# Tuning a minibinder against HypA

The target is the hydrogenase maturation factor HypA from Desulfomonile tiedjei.

Target sequence: MHEMAIVQSIMEILEQQATLHNAKKIVRVSLEFGALTGVMPASIEFGFEVLSKGGIAEGAALDIHIIPIKLYCFDCKKEVTLEDYQPMCPVCSSTSVHIIQGRDEMRIASLEIEDGSS

Starting minibinder: GRRRVPIDYWLPDEEFEENLPDLTPDEIERLVDEAVRLLRGRRGRRAVVRVEPEEDGPEFVVFVKRRRDRYVAEIVNIETKAVARVSRPVQ

Modelled complex:
Amino acid sequence: MHEMAIVQSIMEILEQQATLHNAKKIVRVSLEFGALTGVMPASIEFGFEVLSKGGIAEGAALDIHIIPIKLYCFDCKKEVTLEDYQPMCPVCSSTSVHIIQGRDEMRIASLEIEDGSS
Amino acid sequence: GRRRVPIDYWLPDEEFEENLPDLTPDEIERLVDEAVRLLRGRRGRRAVVRVEPEEDGPEFVVFVKRRRDRYVAEIVNIETKAVARVSRPVQ
Repeated sequence: MHEMAIVQSIMEILEQQATLHNAKKIVRVSLEFGALTGVMPASIEFGFEVLSKGGIAEGAALDIHIIPIKLYCFDCKKEVTLEDYQPMCPVCSSTSVHIIQGRDEMRIASLEIEDGSS
Repeated sequence: GRRRVPIDYWLPDEEFEENLPDLTPDEIERLVDEAVRLLRGRRGRRAVVRVEPEEDGPEFVVFVKRRRDRYVAEIVNIETKAVARVSRPVQ
């Protein structure tokens, strides 16, 4: 559903990048998603398999990294990394916090390409 | 042959749409400019700028990071938790 639209956008960018770099094939795609996007890696993998068929990225390895949640605590004046979302600082229990990482990141970090050189 | 290409492409590409009741657009622009300058000077991925309140005004914190060809900033009123989100092209 939402993941299919994300993968469609990724495929469009992969085609553009392949052209830019004279790639014959894309063999690896590295992706990063913020934890709070709710993106399920398995759903991205499935969508990628479906949408890459017959294209330059068919059969490519797909590396997915989930970017962890970080809060800034206005009382502690520092960043704190969370494993799971909570609405307060895990150090001092303050609710005066702001999410500074892991909210909405969606990133193609890198590609590995075959460029036609023997 | 095979080679790795760093892309660093961020999706989705969203329009920003946030106002803060306590700051004019010009004030927001100045805060973002200062935060961007600090980020560029540090060569870091993120900067945090604390804004000293004027007299009885609220305190703000600016978070800025680089997303490919844009800077993305969030200005937070730490009393009300109101947030403005601004993005601007890298120049």

All structures here are computed, and every verdict on binding is a prediction from those models, not a measurement.

## The paired strands and the neighboring sheet

The first mutant carries L11M and P12F, and the predicted effect on binding is favorable. Binder L11, in the second strand, packs against target I13 and makes a backbone hydrogen bond with M106. Methionine keeps both and also reaches target I10, M106, R107 and I108. In the adjoining loop, proline only grazes M106, whereas phenylalanine rests against it and target S9. Both plausibly cover this largely nonpolar patch better, though their contributions can't be separated. This mutant becomes the reference.

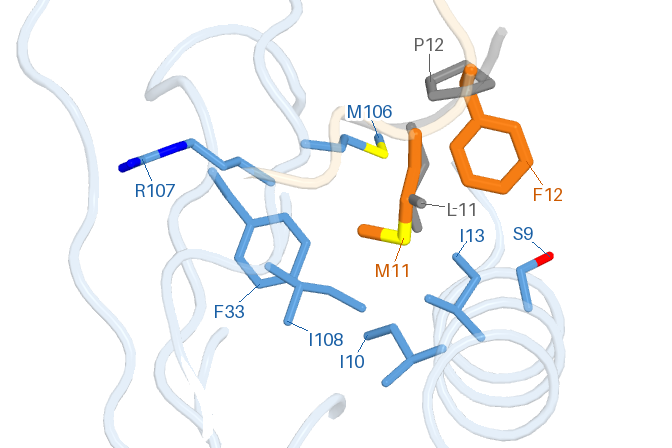
L11M and P12F near target S9, I10, I13 and M106, with old side chains in gray, new ones in orange and target residues in blue. Dashes in these pictures mark polar contacts in a single prediction; the discussion ignores those that don't recur across predictions.

Consider R46Q with E74M, which is predicted to worsen binding greatly. In the reference, binder R46 on the fourth strand forms a salt bridge with target E79 and a hydrogen bond with Q101. Binder E74 on the sixth strand hydrogen-bonds to target H98 and pairs with R103. The mutant removes both charges and yields no reliable bound model, so I can't assign the blame. The reference stays.

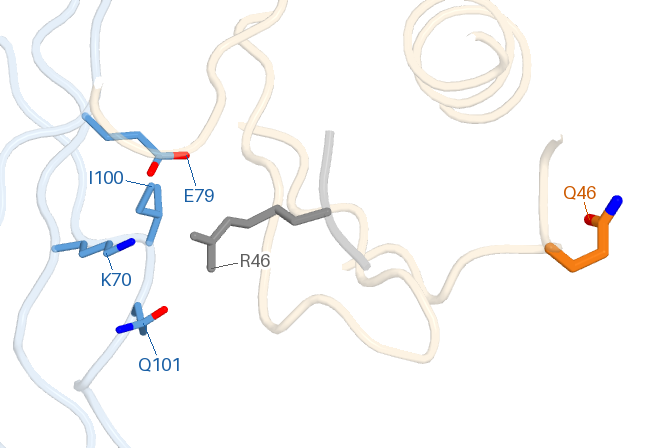
R46Q laid onto the earlier design's pose, near target K70, E79, I100 and Q101.

The modeled effect of V5M with V48L is detrimental. Binder V5, in the first strand, lies against target H21 and I113, and methionine adds L111. Leucine at 48, on the fourth strand, touches target Y72 just as valine does. Meanwhile, binder R46 loses its salt bridge with target E79. Perhaps the longer side chains disturb the fit, but either could be responsible, and neither is kept.

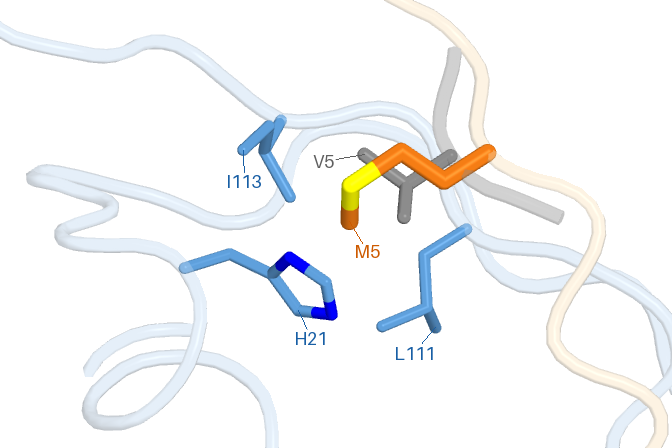
V5M beside target H21, L111 and I113.

Next is I78V, which is predicted to bind more tightly than the reference. This binder loop residue packs against target F74 with or without the extra methyl group. With valine there, nearby binder K81 regains the packing on target F74 and hydrogen bond to S96 that it has in the starting design. The smaller side chain may let this corner settle closer. I78V joins the reference.

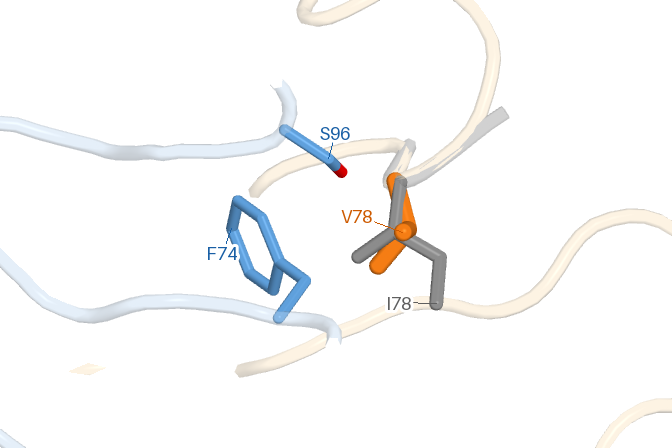
I78V with target F74 and S96.

With D8M in place, the binder is predicted to hold the target much more loosely. D8 opens the binder's second strand, forming a salt bridge with target R107 and backbone hydrogen bonds with I108 and A109. Methionine loses the salt bridge and the A109 bond, and neighboring binder I7 loses some packing. A nonpolar side chain can't complement the arginine, and the strand pairing seems to suffer too. The aspartate stays.

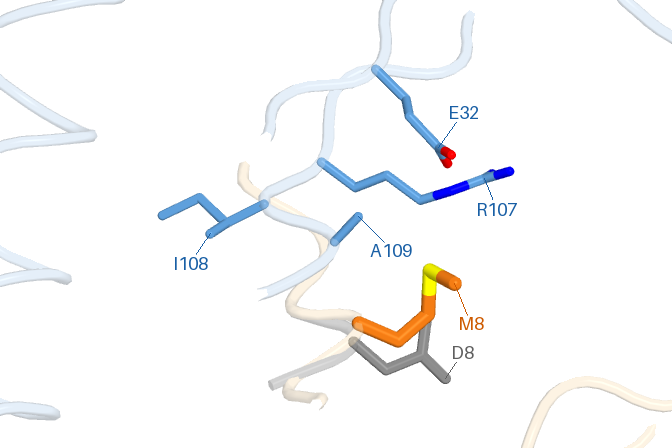
D8M near target R107, I108 and A109.

The V48I mutant, compared with the reference, is predicted to bind about equally well. Isoleucine keeps valine's contact with target Y72 and also touches E79, while binder R46 loses its hydrogen bond to target Q101. There appears to be room for another methyl group, but little reward for putting it beside a carboxylate. V48I is not carried forward.

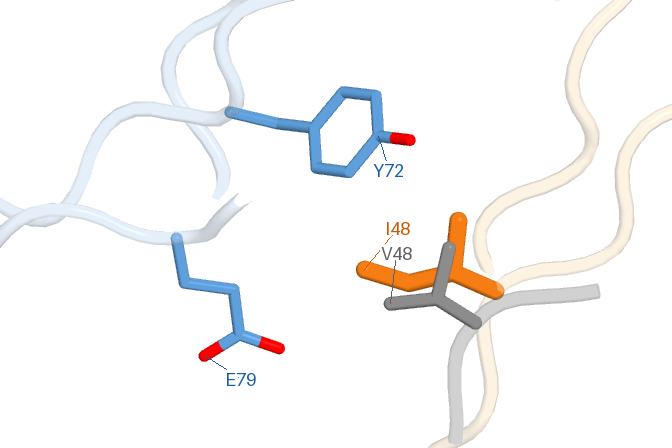
V48I beside target Y72 and E79.

## The N-terminal segment and the helix

For G1N with R2I, the predicted effect is neutral. Asparagine at the binder's tip keeps the backbone pairing with target D115 but drops glycine's other hydrogen bonds to D115 and S117. Isoleucine still packs against target V27, though it gives up arginine's salt bridge with E112. Such exposed polar contacts may be worth little because water competes for them. The reference is unchanged.

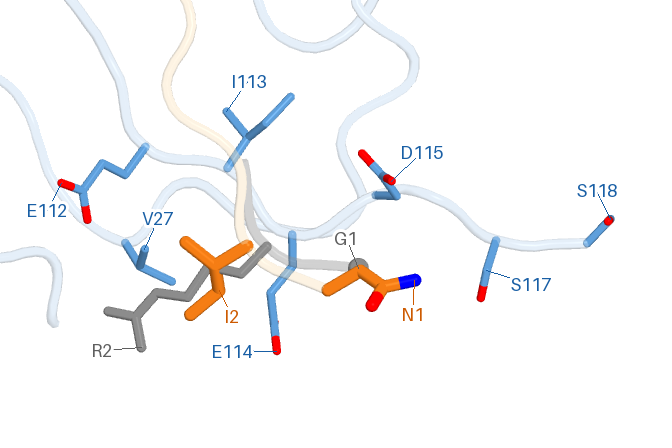
G1N and R2I near target V27, E112, D115 and S117.

Consider I7G, which is expected to weaken binding. I7 sits between the binder's first two strands and packs against target Q17, I108, S110 and L111. Glycine retains only the backbone hydrogen bond with A109, and binder M11 also loses touch with target I13. Backbone pairing apparently can't make up for a missing hydrophobic side chain, and glycine's flexibility may add to the cost. I7 stays.

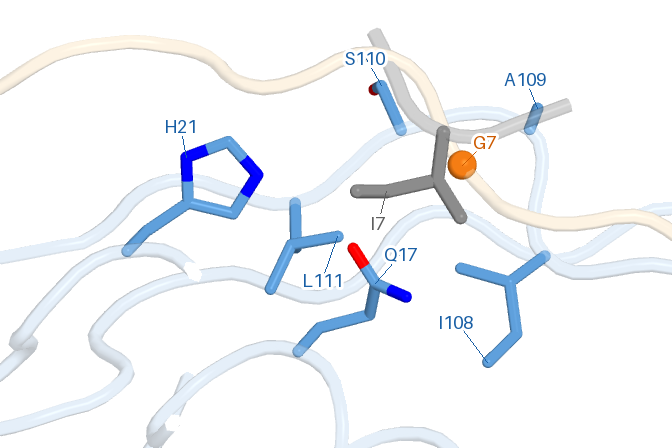
I7G among target Q17, I108, A109, S110 and L111.

The computed effect of R42E on binding is neutral. This position is in the binder's helix, and neither arginine nor glutamate makes a lasting contact with the target. That probably explains why even a charge reversal passes unnoticed. It isn't kept.

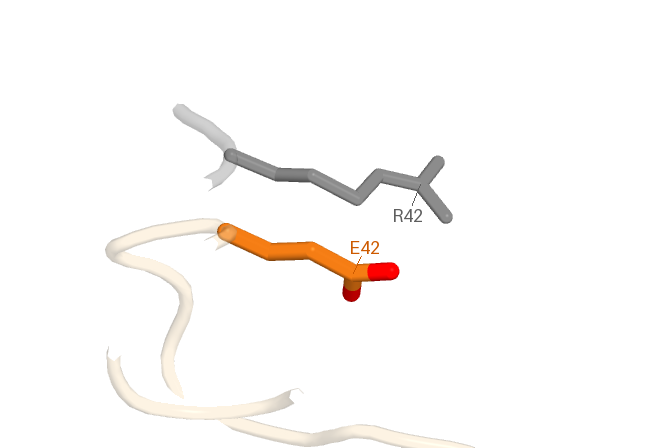
R42E, with no target residue close enough to be drawn.

## The polar contacts at target H98

Now take E74L, which is predicted to bind far more loosely than the reference. Leucine can reproduce neither the binder glutamate's hydrogen bond to target H98 nor its salt bridge with R103, and no convincing complex emerges. As a single mutation, this shows that replacing E74 can be enough to lose the modeled pose, which could also account for the R46Q/E74M result. The glutamate stays.

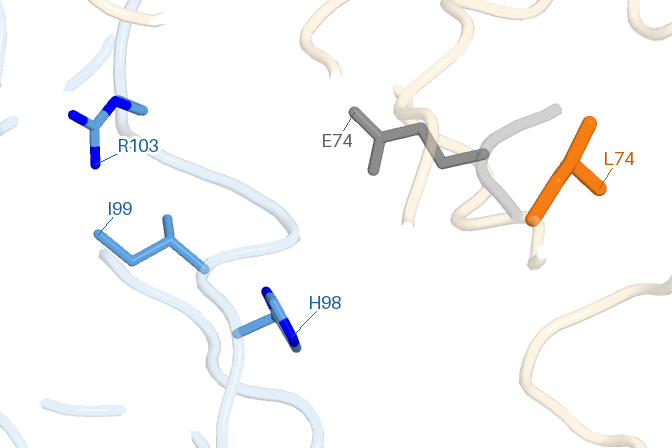
E74L near target H98, I99 and R103.

Once V5L and E74V are introduced, predicted binding is much weaker. The model again finds no trustworthy pose, so there are no new contacts to compare with binder V5's packing on target H21 and I113. Given E74L, I suspect the loss of the glutamate's polar contacts, which leaves V5L itself unjudged. Both are dropped.

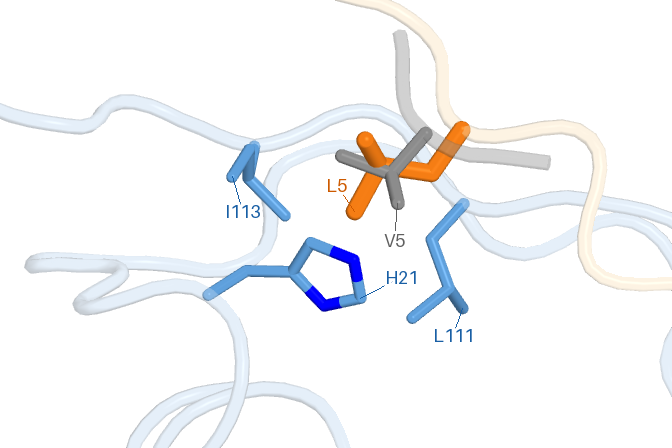
V5L near target H21, L111 and I113.

## Along the target's helix and out to E79

The mutant combining V5T and M11F is computed to bind worse than the reference. Threonine resembles valine in shape but is more polar, and it keeps the contact with target H21 while losing I113. Phenylalanine at 11 retains methionine's partners and adds target I6, F33 and R107. Either the lost packing at 5 outweighs that gain, or the rigid ring fits less comfortably than methionine. Neither mutation is adopted.

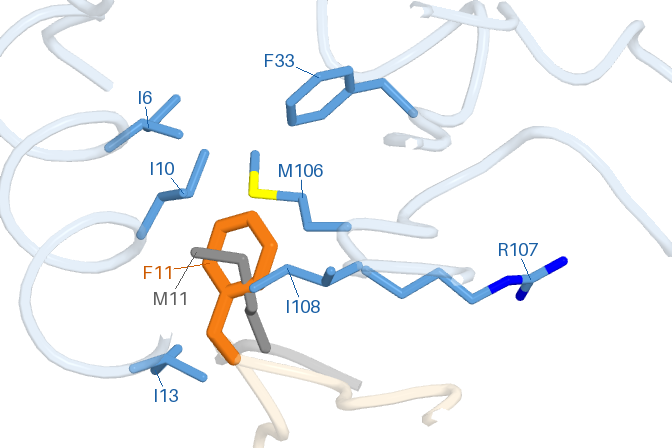
M11F among target I6, I10, I13, F33, M106 and I108.

For L20D with R46P, the predicted effect is unfavorable. Binder position 20 is in a loop and has no persistent target contact with either side chain. Proline at 46 trades the E79 salt bridge and Q101 hydrogen bond for packing against target I100. It also removes a backbone NH from a strand. That makes R46P the likelier culprit, although L20D could affect the binder's fold. The reference stands.

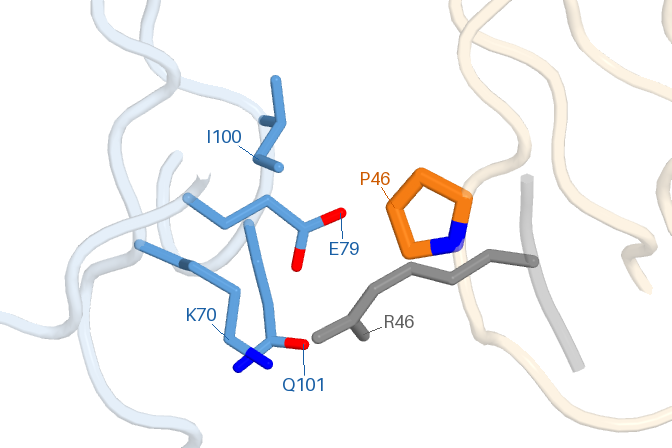
R46P near target K70, E79, I100 and Q101.

Consider F12Y, which is expected to worsen binding. In the current reference, binder F12 packs against target I6, S9 and M106. Tyrosine merely brushes D104 and M106. The added hydroxyl is probably hard to accommodate on this mostly nonpolar surface, so the ring shifts away from the target's helix. Phenylalanine stays.

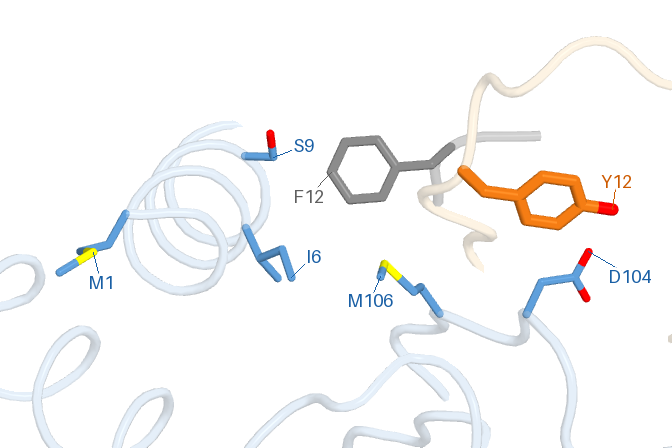
F12Y near target I6, S9, D104 and M106.

The predicted effect of D8E is detrimental. Glutamate preserves the charge and the backbone hydrogen bonds with target I108 and A109, yet the salt bridge with R107 disappears. The extra methylene presumably puts the carboxylate out of position. Together with D8M, which loses more and fares worse, this suggests that both charge and length matter. D8 is retained.

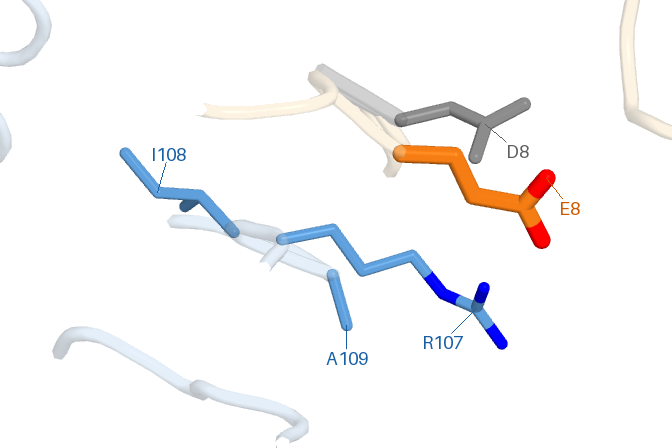
D8E beside target R107, I108 and A109.

## The binder's sheet around target F74

Next comes V76A with K81F, predicted to be a looser binder than the reference. V76, on the binder's sixth strand, packs against target F74 and H98, but alanine reaches only F74. On the seventh strand, phenylalanine keeps K81's packing against target F74 and S96 but can't supply its hydrogen bond to S96. Either loss could explain the result, and both mutations are discarded.

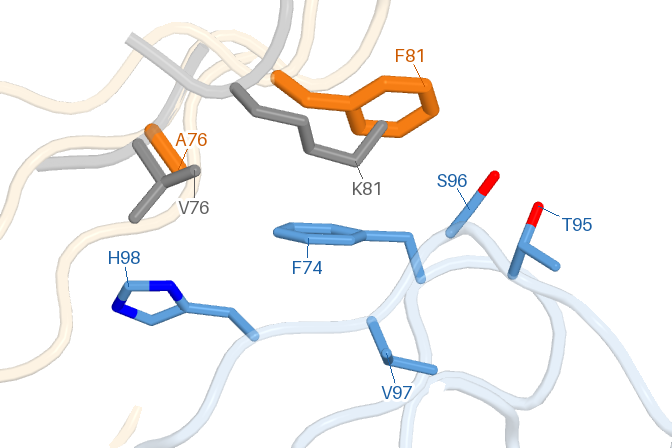
V76A and K81F near target F74, S96 and H98.

With V61K, the binder is predicted to bind more loosely. Valine on its fifth strand sits against target F74, and lysine touches both F74 and Y72. The added contact doesn't account for the drop. My guess is that a charged, flexible side chain pays a desolvation cost in this aromatic patch and supports the strand less well than valine. V61 stays.

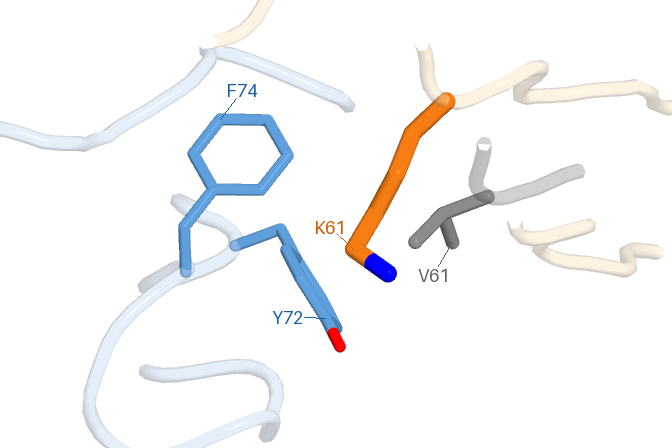
V61K beside target Y72 and F74.

The S87L mutant, set against the reference, is predicted to bind far better. Neither serine nor leucine at this position on the seventh strand makes steady contact with the target. The mutant even loses the hydrogen bond from binder R46 to target Q101 and the salt bridge from binder E74 to target R103. The contacts don't explain the gain, though leucine might stabilize the binder's own sheet. This becomes the reference.

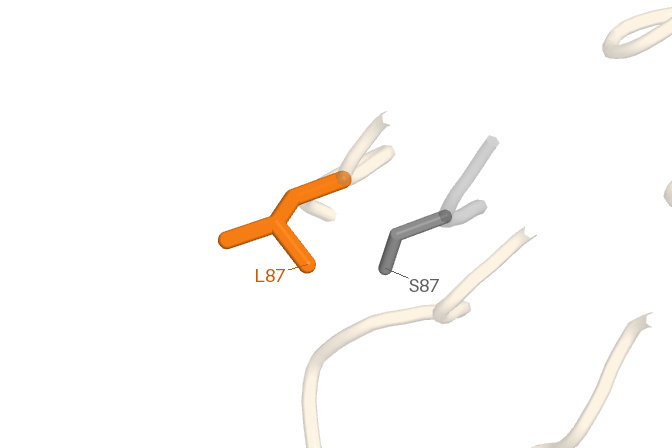
S87L, with no target residue near enough to be shown.

For F12M with E74A, the predicted effect is strongly unfavorable. In the new reference, binder F12 packs against target M1, S9 and M106, while binder E74 hydrogen-bonds to target H98. The mutant has no dependable bound pose, like every other E74 replacement, so F12M can't be judged separately. Since this reference does without the R103 salt bridge, the H98 bond looks like the more important of the glutamate's contacts. Neither mutation is kept.

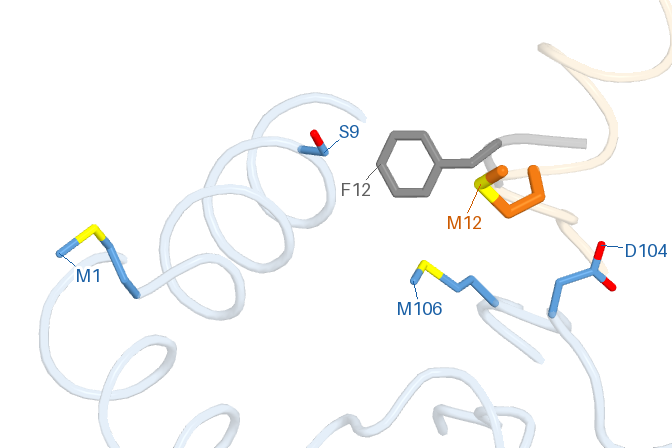
F12M near target M1, S9, D104 and M106.

## What HypA wants from a binder

The best design carries L11M, P12F, I78V and S87L. Its modeled interface is confident, and it is predicted to bind far better than the starting design.

Final sequence: GRRRVPIDYWMFDEEFEENLPDLTPDEIERLVDEAVRLLRGRRGRRAVVRVEPEEDGPEFVVFVKRRRDRYVAEIVNVETKAVARVLRPVQ

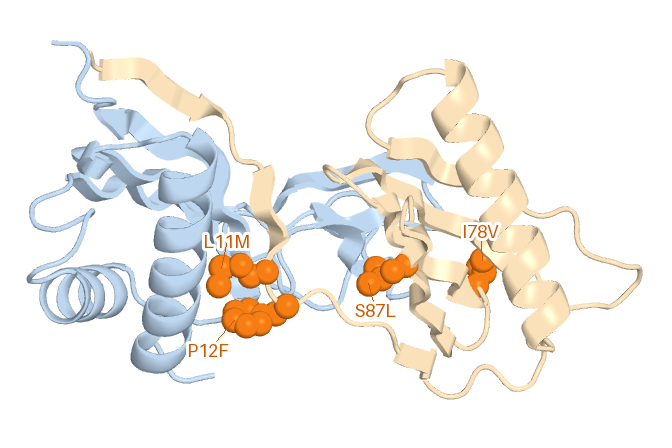
The final complex, with the target in pale blue, the binder in pale orange and the side chains that differ from the start as orange spheres.

The predictions favor a binder whose N-terminal segment pairs its backbone with the target from M106 to D115 and lays hydrophobic side chains toward the adjacent helix. That means isoleucine at binder position 7, phenylalanine at 12, and probably valine at 5 and methionine at 11, although those two are only changed alongside other mutations. Position 8 favors aspartate, whose short reach suits target R107.

On the binder's sheet, the models favor compact nonpolar residues at 48, 61, 76 and 78, facing target Y72, F74 and H98. Glutamate at 74, bonded to target H98, is the clearest requirement. R46 opposite target E79 and K81 beside target S96 look worth keeping, on less direct evidence. Leucine at 87 is strongly favored without steady target contact, whereas the changes tried at 1, 2 and 42 make little predicted difference.

Above all, the predictions argue against a nonpolar residue at binder position 74. They also disfavor a longer side chain at 8, glycine at 7, tyrosine at 12 and lysine at 61.